User: How can a small helical binder hold a surface that mixes greasy side chains with exposed backbone and charged groups? My target is a CENP-V/GFA domain-containing protein from Agaricomycetidae.

Target: MSALKGQCLCGQSTVTIENGENYKDQLLCHCWDCKQTSGSAFATNVIALRKDVKIEGPSIKEFKAKVPSGNIVTRVFCGTCGSALSHFSVAFGESQAVQTGNFRDFASKPITKEIWVKDRWAGIPAVPDAIQVQIE

Starting minibinder, 66 residues: DENEELYRRRYAELNRRARELGVPPHLVAQNLAPGAAPESPEQVEALFERRRRELRELAERYRAAQ

Co-folded model of the target and the binder:
């Protein structure tokens, strides 16, 4: 049994994913919110059970925003360095999206799915063999 | 609100079915990614009807891999 451990850029916030052997791949999300919160053309995320994820530290902040569907999305980030850590809403049920850029362990894990590909930027090619989901 | 309660109820049903089929919760989370943002109860029902089909398919793949 192993945990995956990540941290924000400044190190004040840590993210731990328990049962790390269950989390073997990751996905890209091309939605505009993920672009803006990551400062990039996309975010890289792992969908993890809420019970497996611990986000700890003195600098943790939340940002809540209503999306057009009326759902409130909560985004968790480091208030000192700005690193995006996770996000969730009722649409995630008992899970959350954890931003894998904060975890060295994910560098070797395959990208197996892309979501919101309708918003993929023209200069970003599809990941070979990844499942392509138009919106979700 | 009503939308949040509908989601909670449908996820509870989906997760109960997953347990009955022997599908680990982390596989449900990873394979049944969040859907489009439905705007009505009918669209939420359609989303979860699709999720139930996807769960049956996932359960078959999971058992075949065991």
């Amino acid at each position: 049994m192993s945990a995956l451990k990540g941290q924000c850029l400044c190190g004040q916030s840590t993210v731990t994913i328990e049962n790390g052997e269950n989390y073997k791949d990751q996905l890209l999300c091309h939605c505009w919110d993920c672009k803006q919160t990551s400062g990039s053309a996309f975010a890289t995320n792992v969908i993890a059970l809420r019970k497996d994820v611990k986000i700890e530290g003195p600098s943790i902040k939340e940002f809540k925003a209503k999306v057009p569907s009326g759902n409130i999305v909560t985004r968790v980030f480091c208030g000192t360095c700005g690193s995006a850590l996770s996000h969730f809403s009722v649409a995630f049920g008992e899970s959350q999206a954890v931003q894998t850029g904060n975890f060295r362990d994910f560098a070797s894990k395959p990208i197996t799915k892309e979501i919101w590909v309708k918003d993929r930027w023209a200069g970003i090619p599809a990941v070979p063999d990844a499942i392509q989901v138009q919106i979700e | 609100d009503e939308n949040e309660e509908l989601y909670r109820r449908r996820y509870a049903e989906l997760n109960r079915r997953a347990r009955e089929l022997g599908v680990p919760p982390h596989l449900v989370a990873q394979n049944l990614a969040p859907g489009a943002a439905p705007e009505s109860p009918e669209q939420v029902e359609a989303l979860f009807e699709r999720r139930r089909r996807e769960l049956r398919e996932l359960a078959e793949r999971y058992r075949a891999a065991q």

Expert: It has to cover the nonpolar patches while replacing the hydrogen bonds that buried polar groups would otherwise make with water. The binder's first helix lies against target Val90 to Gly93, and its second meets target Asn22, Tyr23 and Leu49. The following loop and third helix reach target Glu136. All structures and outcomes here are computed, and none is confirmed by experiment.

User: What does p.Tyr11Trp do in the binder's first helix?

Expert: It is expected to help, and this mutant becomes the running best. Like tyrosine, tryptophan donates a hydrogen bond to the backbone of target Ala91 and rests against Ala91, Phe92 and Gly93. Binder Pro34 loses its contact with Phe92. The larger ring may cover the same patch more fully while still supplying a donor.

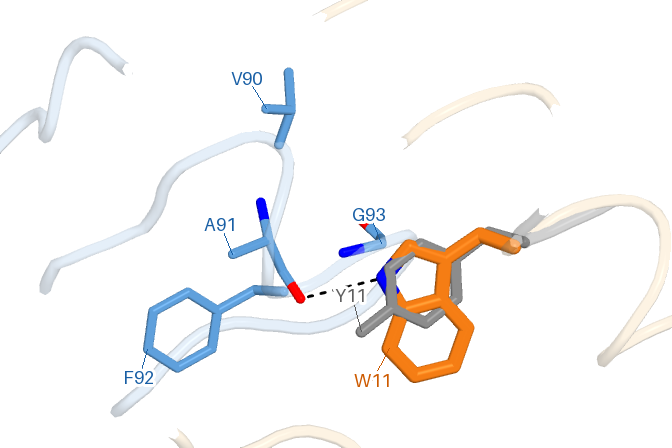
Binder p.Tyr11Trp, with the old side chain gray, the new one orange, and target Val90, Ala91, Phe92 and Gly93 blue. The close-ups each come from a single predicted structure, whose polar contacts are dashed; only those that persist from model to model count as bonds in the text.

User: With Trp11 in place, what about p.Glu4Phe?

Expert: The predicted effect is strongly negative. Binder Glu4 lies against target Val90, but with phenylalanine the binder has no reliable placement. A rigid ring may fit poorly at the start of this helix, though there are no new contacts to confirm that.

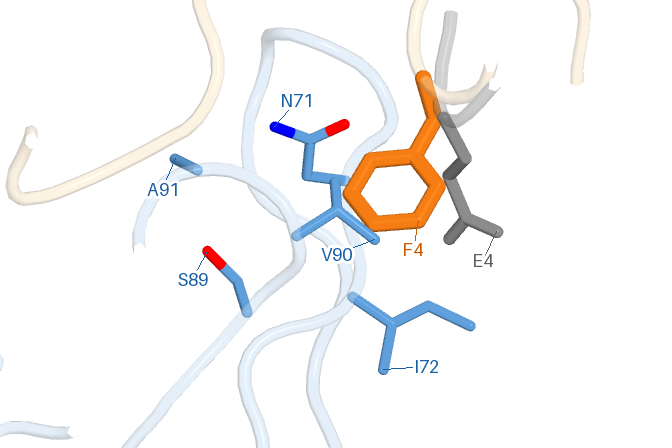
Binder p.Glu4Phe, overlaid on the earlier pose, near target Asn71, Val90 and Ala91.

User: And p.His26Asn with p.Gln30Asp, in the second helix?

Expert: This mutant is predicted to bind far worse. Binder His26 normally touches target Asn22, Tyr23 and Leu49, while Gln30 hydrogen-bonds to the Asn22 backbone and leans on Tyr23. The mutant's position is uncertain. Both replacements are smaller, and aspartate lacks glutamine's donor, so either could undo this patch.

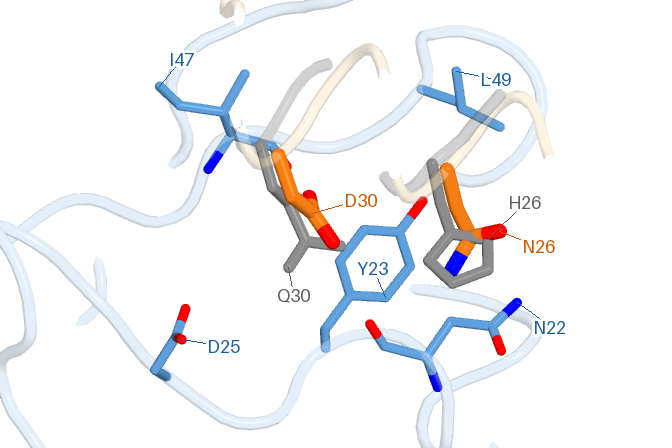
Binder p.His26Asn and p.Gln30Asp, overlaid on the earlier pose, with target Asn22, Tyr23 and Leu49.

User: How does p.Glu4Asp fare?

Expert: It is predicted to be tolerated, with essentially no change, so the running best keeps Glu4. Aspartate touches target Val90 as glutamate does, suggesting that the contact does not need the longer side chain.

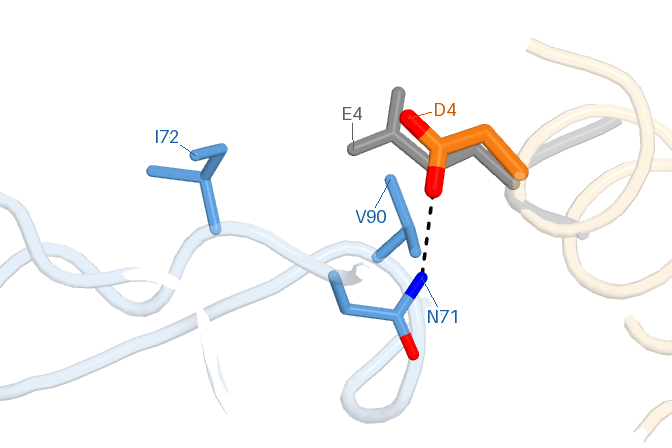
Binder p.Glu4Asp beside target Asn71, Ile72 and Val90.

User: What about p.Glu4Leu with the loop mutation p.Ala33Leu?

Expert: Together they are expected to hurt badly, and no dependable bound arrangement emerges. Binder Ala33 only grazes target Ile47, Ala91, Phe92 and Ser95, so leucine might crowd that space. Removing the acid beside target Val90 could also be responsible.

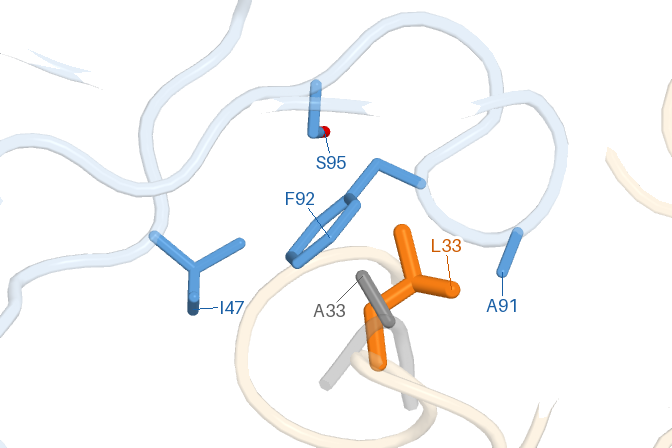
Binder p.Ala33Leu among target Ile47, Ala91, Phe92 and Ser95.

User: Suppose the binder takes p.Pro34Gln and p.Arg50Lys.

Expert: The predicted effect is negative. Loop residue 34 trades target Ile47 for Glu136, while Lys50 in the third helix fails to keep arginine's salt bridge to Glu136. Binder Ala33 gains contact with target Phe92, but binder Asn3 loses its hydrogen bond to target Asn71. Proline's rigidity or arginine's reach may be what is missing.

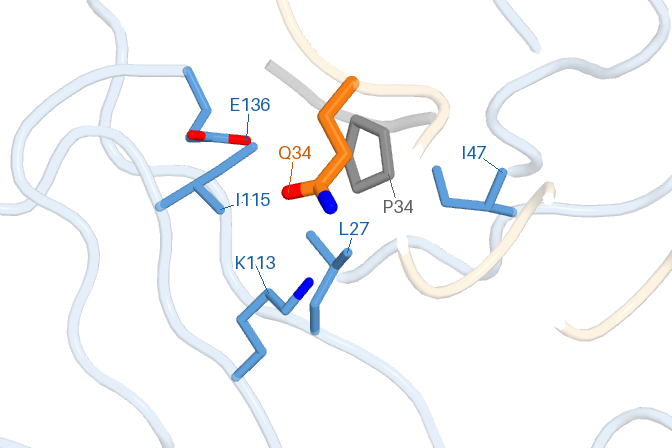
Binder p.Pro34Gln near target Ile47, Lys113, Ile115 and Glu136.

User: What happens with p.Asn15Ala and p.Ala33Gly?

Expert: They are predicted to be very damaging. Binder Asn15, in the first helix, loses its faint touch on target Glu94, residue 33 loses its light contacts, and the binder shifts. Its Tyr7 and Gln30 gain hydrogen bonds to the backbones of target Ala91 and Ile47, respectively, and its Pro34 meets target Phe92. However, binder Trp11 loses its Ala91 bond and Phe92 contact, and the bond from Asn3 to target Asn71 breaks. Glycine may loosen the loop, but its role is not isolated.

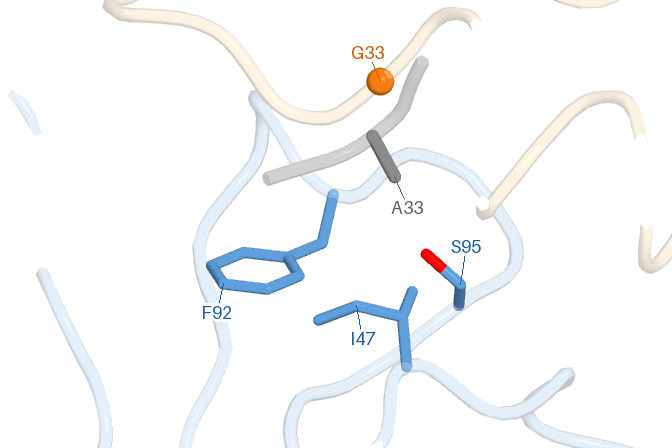
Binder p.Ala33Gly with target Ile47, Phe92 and Ser95.

User: And p.Glu4Lys with p.Pro34Ser?

Expert: Predicted binding is much worse, and the binder cannot be placed with confidence. Lysine reverses the charge beside target Val90, and serine removes the ring that rests on target Ile47. Either change could account for the loss.

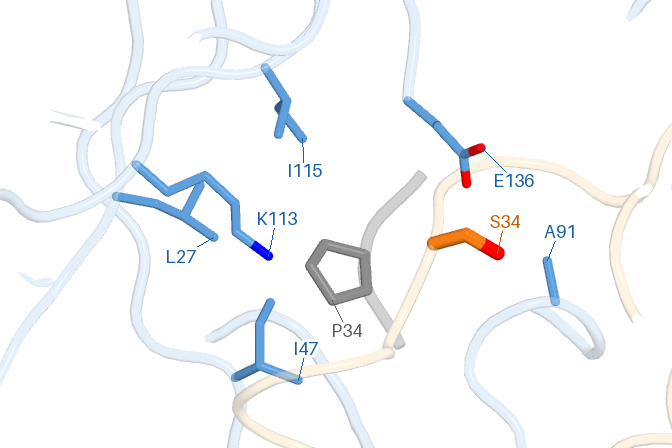
Binder p.Pro34Ser, overlaid on the earlier pose, near target Ile47, Ala91 and Glu136.

User: What do p.Asn3Tyr and p.Trp11Met do in the first helix?

Expert: Their predicted effect is strongly negative. Binder Asn3's hydrogen bond to target Asn71 gives way to a glancing touch on Ser69. Methionine only brushes target Ala91, lacking both tryptophan's broad face and its donor. Binder Pro34 regains target Phe92, which apparently cannot make up for these losses.

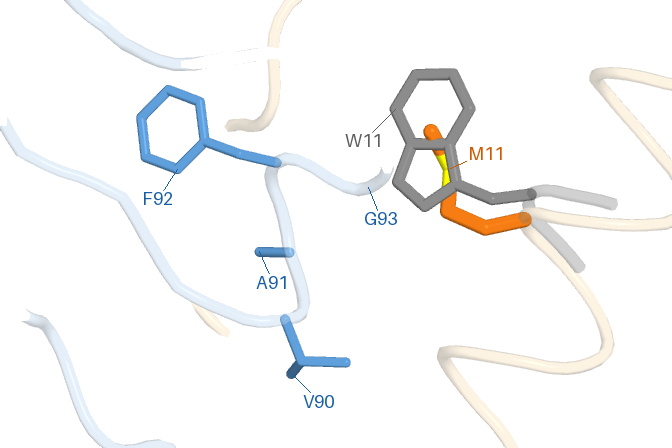
Binder p.Trp11Met beside target Val90, Ala91, Phe92 and Gly93.

User: How about p.Arg8Gln with p.Asn15His, on the same helix?

Expert: The pair is expected to hurt. Residue 8 still skims target Val90, while His15 makes fuller contact with target Glu94 and binder Pro34 meets target Phe92. Yet binder Trp11 loses Phe92, and binder Asn3 loses its bond to target Asn71. The new contacts may come at the expense of how the helix sits.

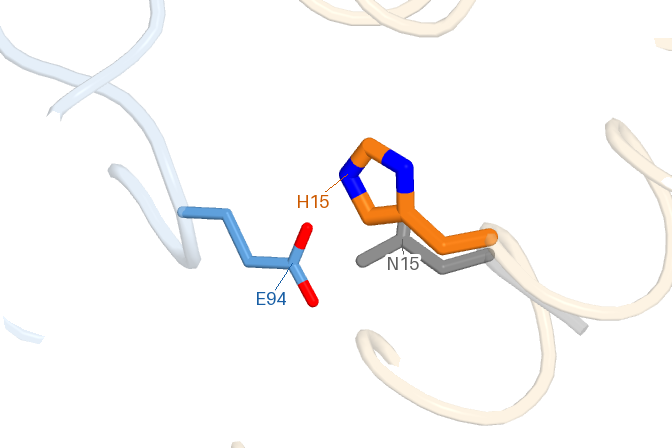
Binder p.Asn15His next to target Glu94.

User: What about p.Glu4Leu with p.Tyr7Pro?

Expert: This mutant is predicted to bind far worse and has no trustworthy placement. Binder Tyr7 normally covers target Asn71, Val90 and Ala91. Proline removes that aromatic surface and may distort the helix, although leucine beside Val90 could contribute too.

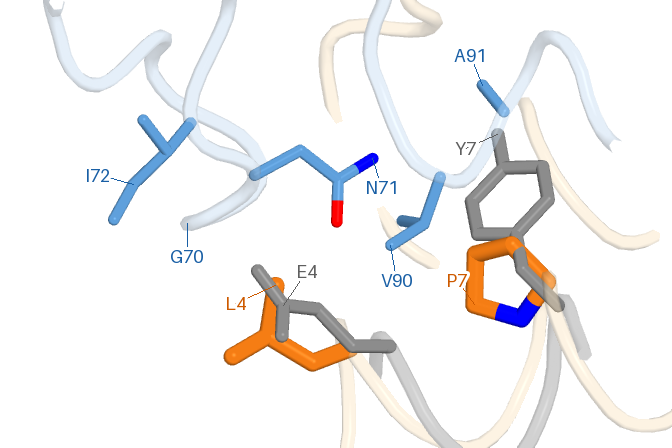
Binder p.Tyr7Pro and p.Glu4Leu near target Asn71, Val90 and Ala91.

User: And p.Tyr7Trp with p.Glu39Asn?

Expert: They are predicted to be advantageous, and both join Trp11 in the running best. Binder Trp7 keeps the contacts with target Val90 and Ala91 but not Asn71. Loop residue 39 grazes target Pro68 and Ser69 before and after. A broader ring may suit the nonpolar patch, but removing the loop's charge could also matter.

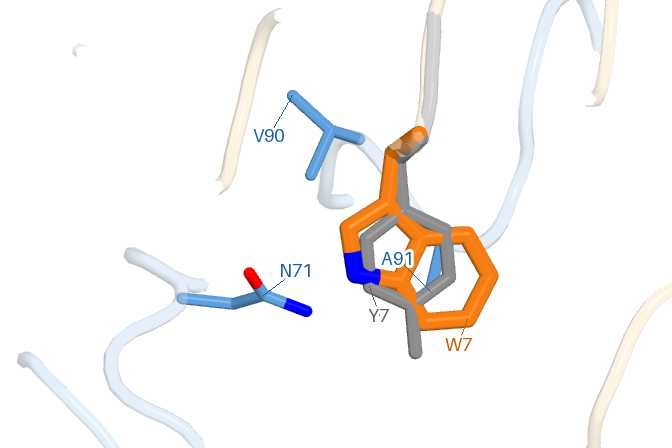
Binder p.Tyr7Trp with target Asn71, Val90 and Ala91.

User: From there, what do p.Trp7Arg and p.Ala29Gly do?

Expert: They are expected to hurt greatly, leaving the bound arrangement unresolved. Arginine puts a charge where tryptophan covers target Val90 and Ala91. Glycine removes a methyl group close to target Ile47, Leu49 and Ser95 and may weaken the second helix. Either is a plausible cause.

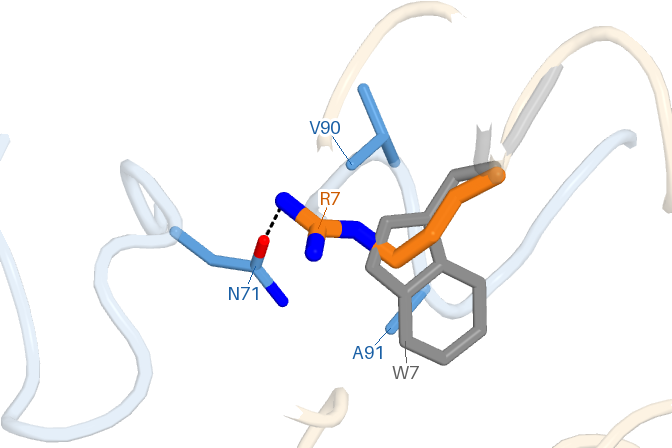
Binder p.Trp7Arg beside target Asn71, Val90 and Ala91.

User: What about p.Ala37Leu with p.Arg50Leu?

Expert: The predicted effect is strongly negative, with no convincing position for the binder. Its Ala37 sits in the loop, just touching target Ser69, where extra bulk may not fit. Leucine at position 50 also cannot form arginine's salt bridge with target Glu136.

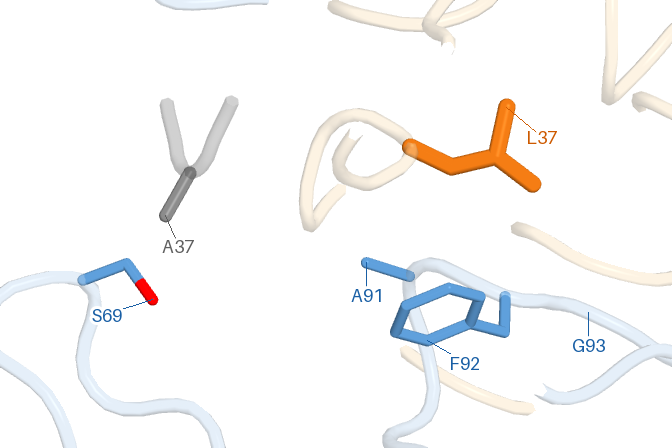
Binder p.Ala37Leu, overlaid on the earlier pose, near target Ser69, Ala91, Phe92 and Gly93.

User: What does the reversal p.Trp11Tyr do in this background?

Expert: It is predicted to bind worse, so Trp11 stays. Tyrosine keeps the bond to the target Ala91 backbone and the contacts with Ala91, Phe92 and Gly93, and binder Gln30 even gains a backbone hydrogen bond to target Lys113. The contacts alone do not explain the drop, but it fits a preference for the larger ring.

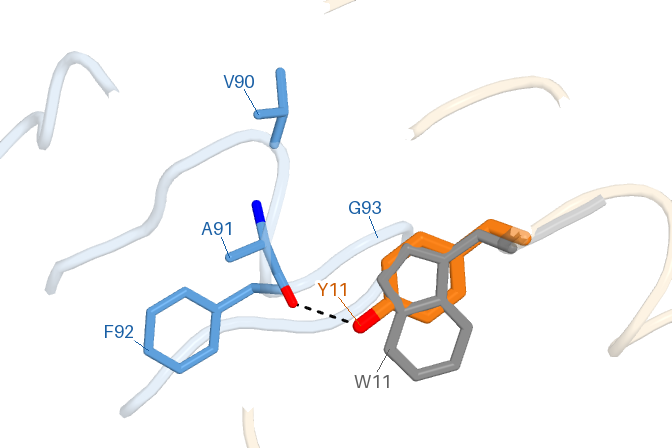
Binder p.Trp11Tyr with target Val90, Ala91, Phe92 and Gly93.

User: And p.Glu4Asp with p.Pro38Ala?

Expert: The predicted effect is positive, and both enter the running best. Binder residue 4 still rests on target Val90, and loop residue 38 still skims target Ser69, so these contacts offer no explanation. Aspartate alone is neutral in the earlier background, which hints at a benefit from the loop change without proving it.

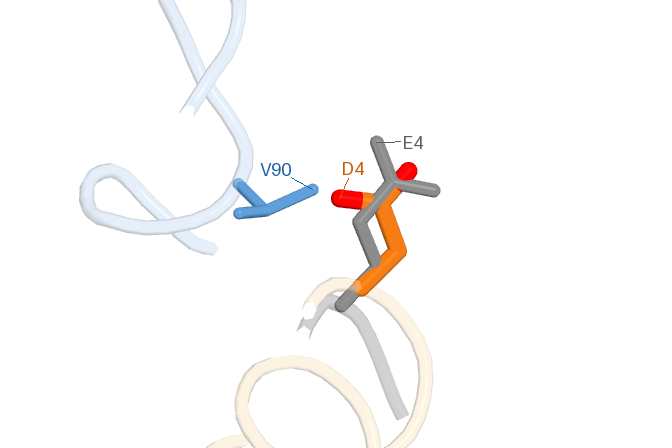
Binder p.Glu4Asp next to target Val90.

User: Which design is best overall?

Expert: The one carrying p.Glu4Asp, p.Tyr7Trp, p.Tyr11Trp, p.Pro38Ala and p.Glu39Asn. It is predicted to bind far better than the start, with a confidently modelled interface.

Final sequence: DENDELWRRRWAELNRRARELGVPPHLVAQNLAPGAAANSPEQVEALFERRRRELRELAERYRAAQ

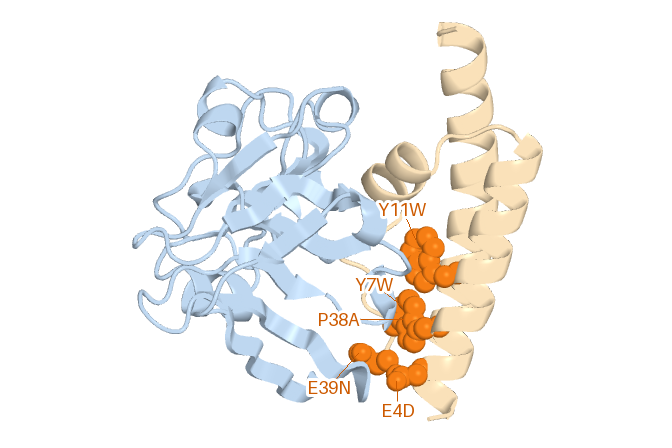
The final complex, with the target pale blue, the binder pale orange, and side chains that differ from the start as orange spheres.

User: So what does this target want from a binder?

Expert: The predictions favor broad aromatic side chains over target Val90 to Gly93. The clearest case is binder Trp11, which also donates a hydrogen bond to the Ala91 backbone; support for Trp7 comes only from paired mutations. Nearby, they favor binder Asn3 bonding to target Asn71 and either acidic residue at position 4.

On the second helix, the favored design keeps Pro25 and His26 against target Leu49, with His26 and the donor Gln30 meeting target Asn22 and Tyr23. Its loop sets Pro34 on target Ile47 and Phe92 and Asn39 on target Ser69, while Gly35 bonds backbone to backbone with target Glu136. Binder Arg50 is retained, though its starting salt bridge is not among the final contacts.

The predictions argue against phenylalanine at binder position 4 and smaller residues at 11. More tentatively, because the mutations come in pairs, they disfavor proline or arginine at 7, shorter side chains at 26 and 30, glycine at 29 or 33, leucine at 33 or 37, and replacing Pro34 or Arg50.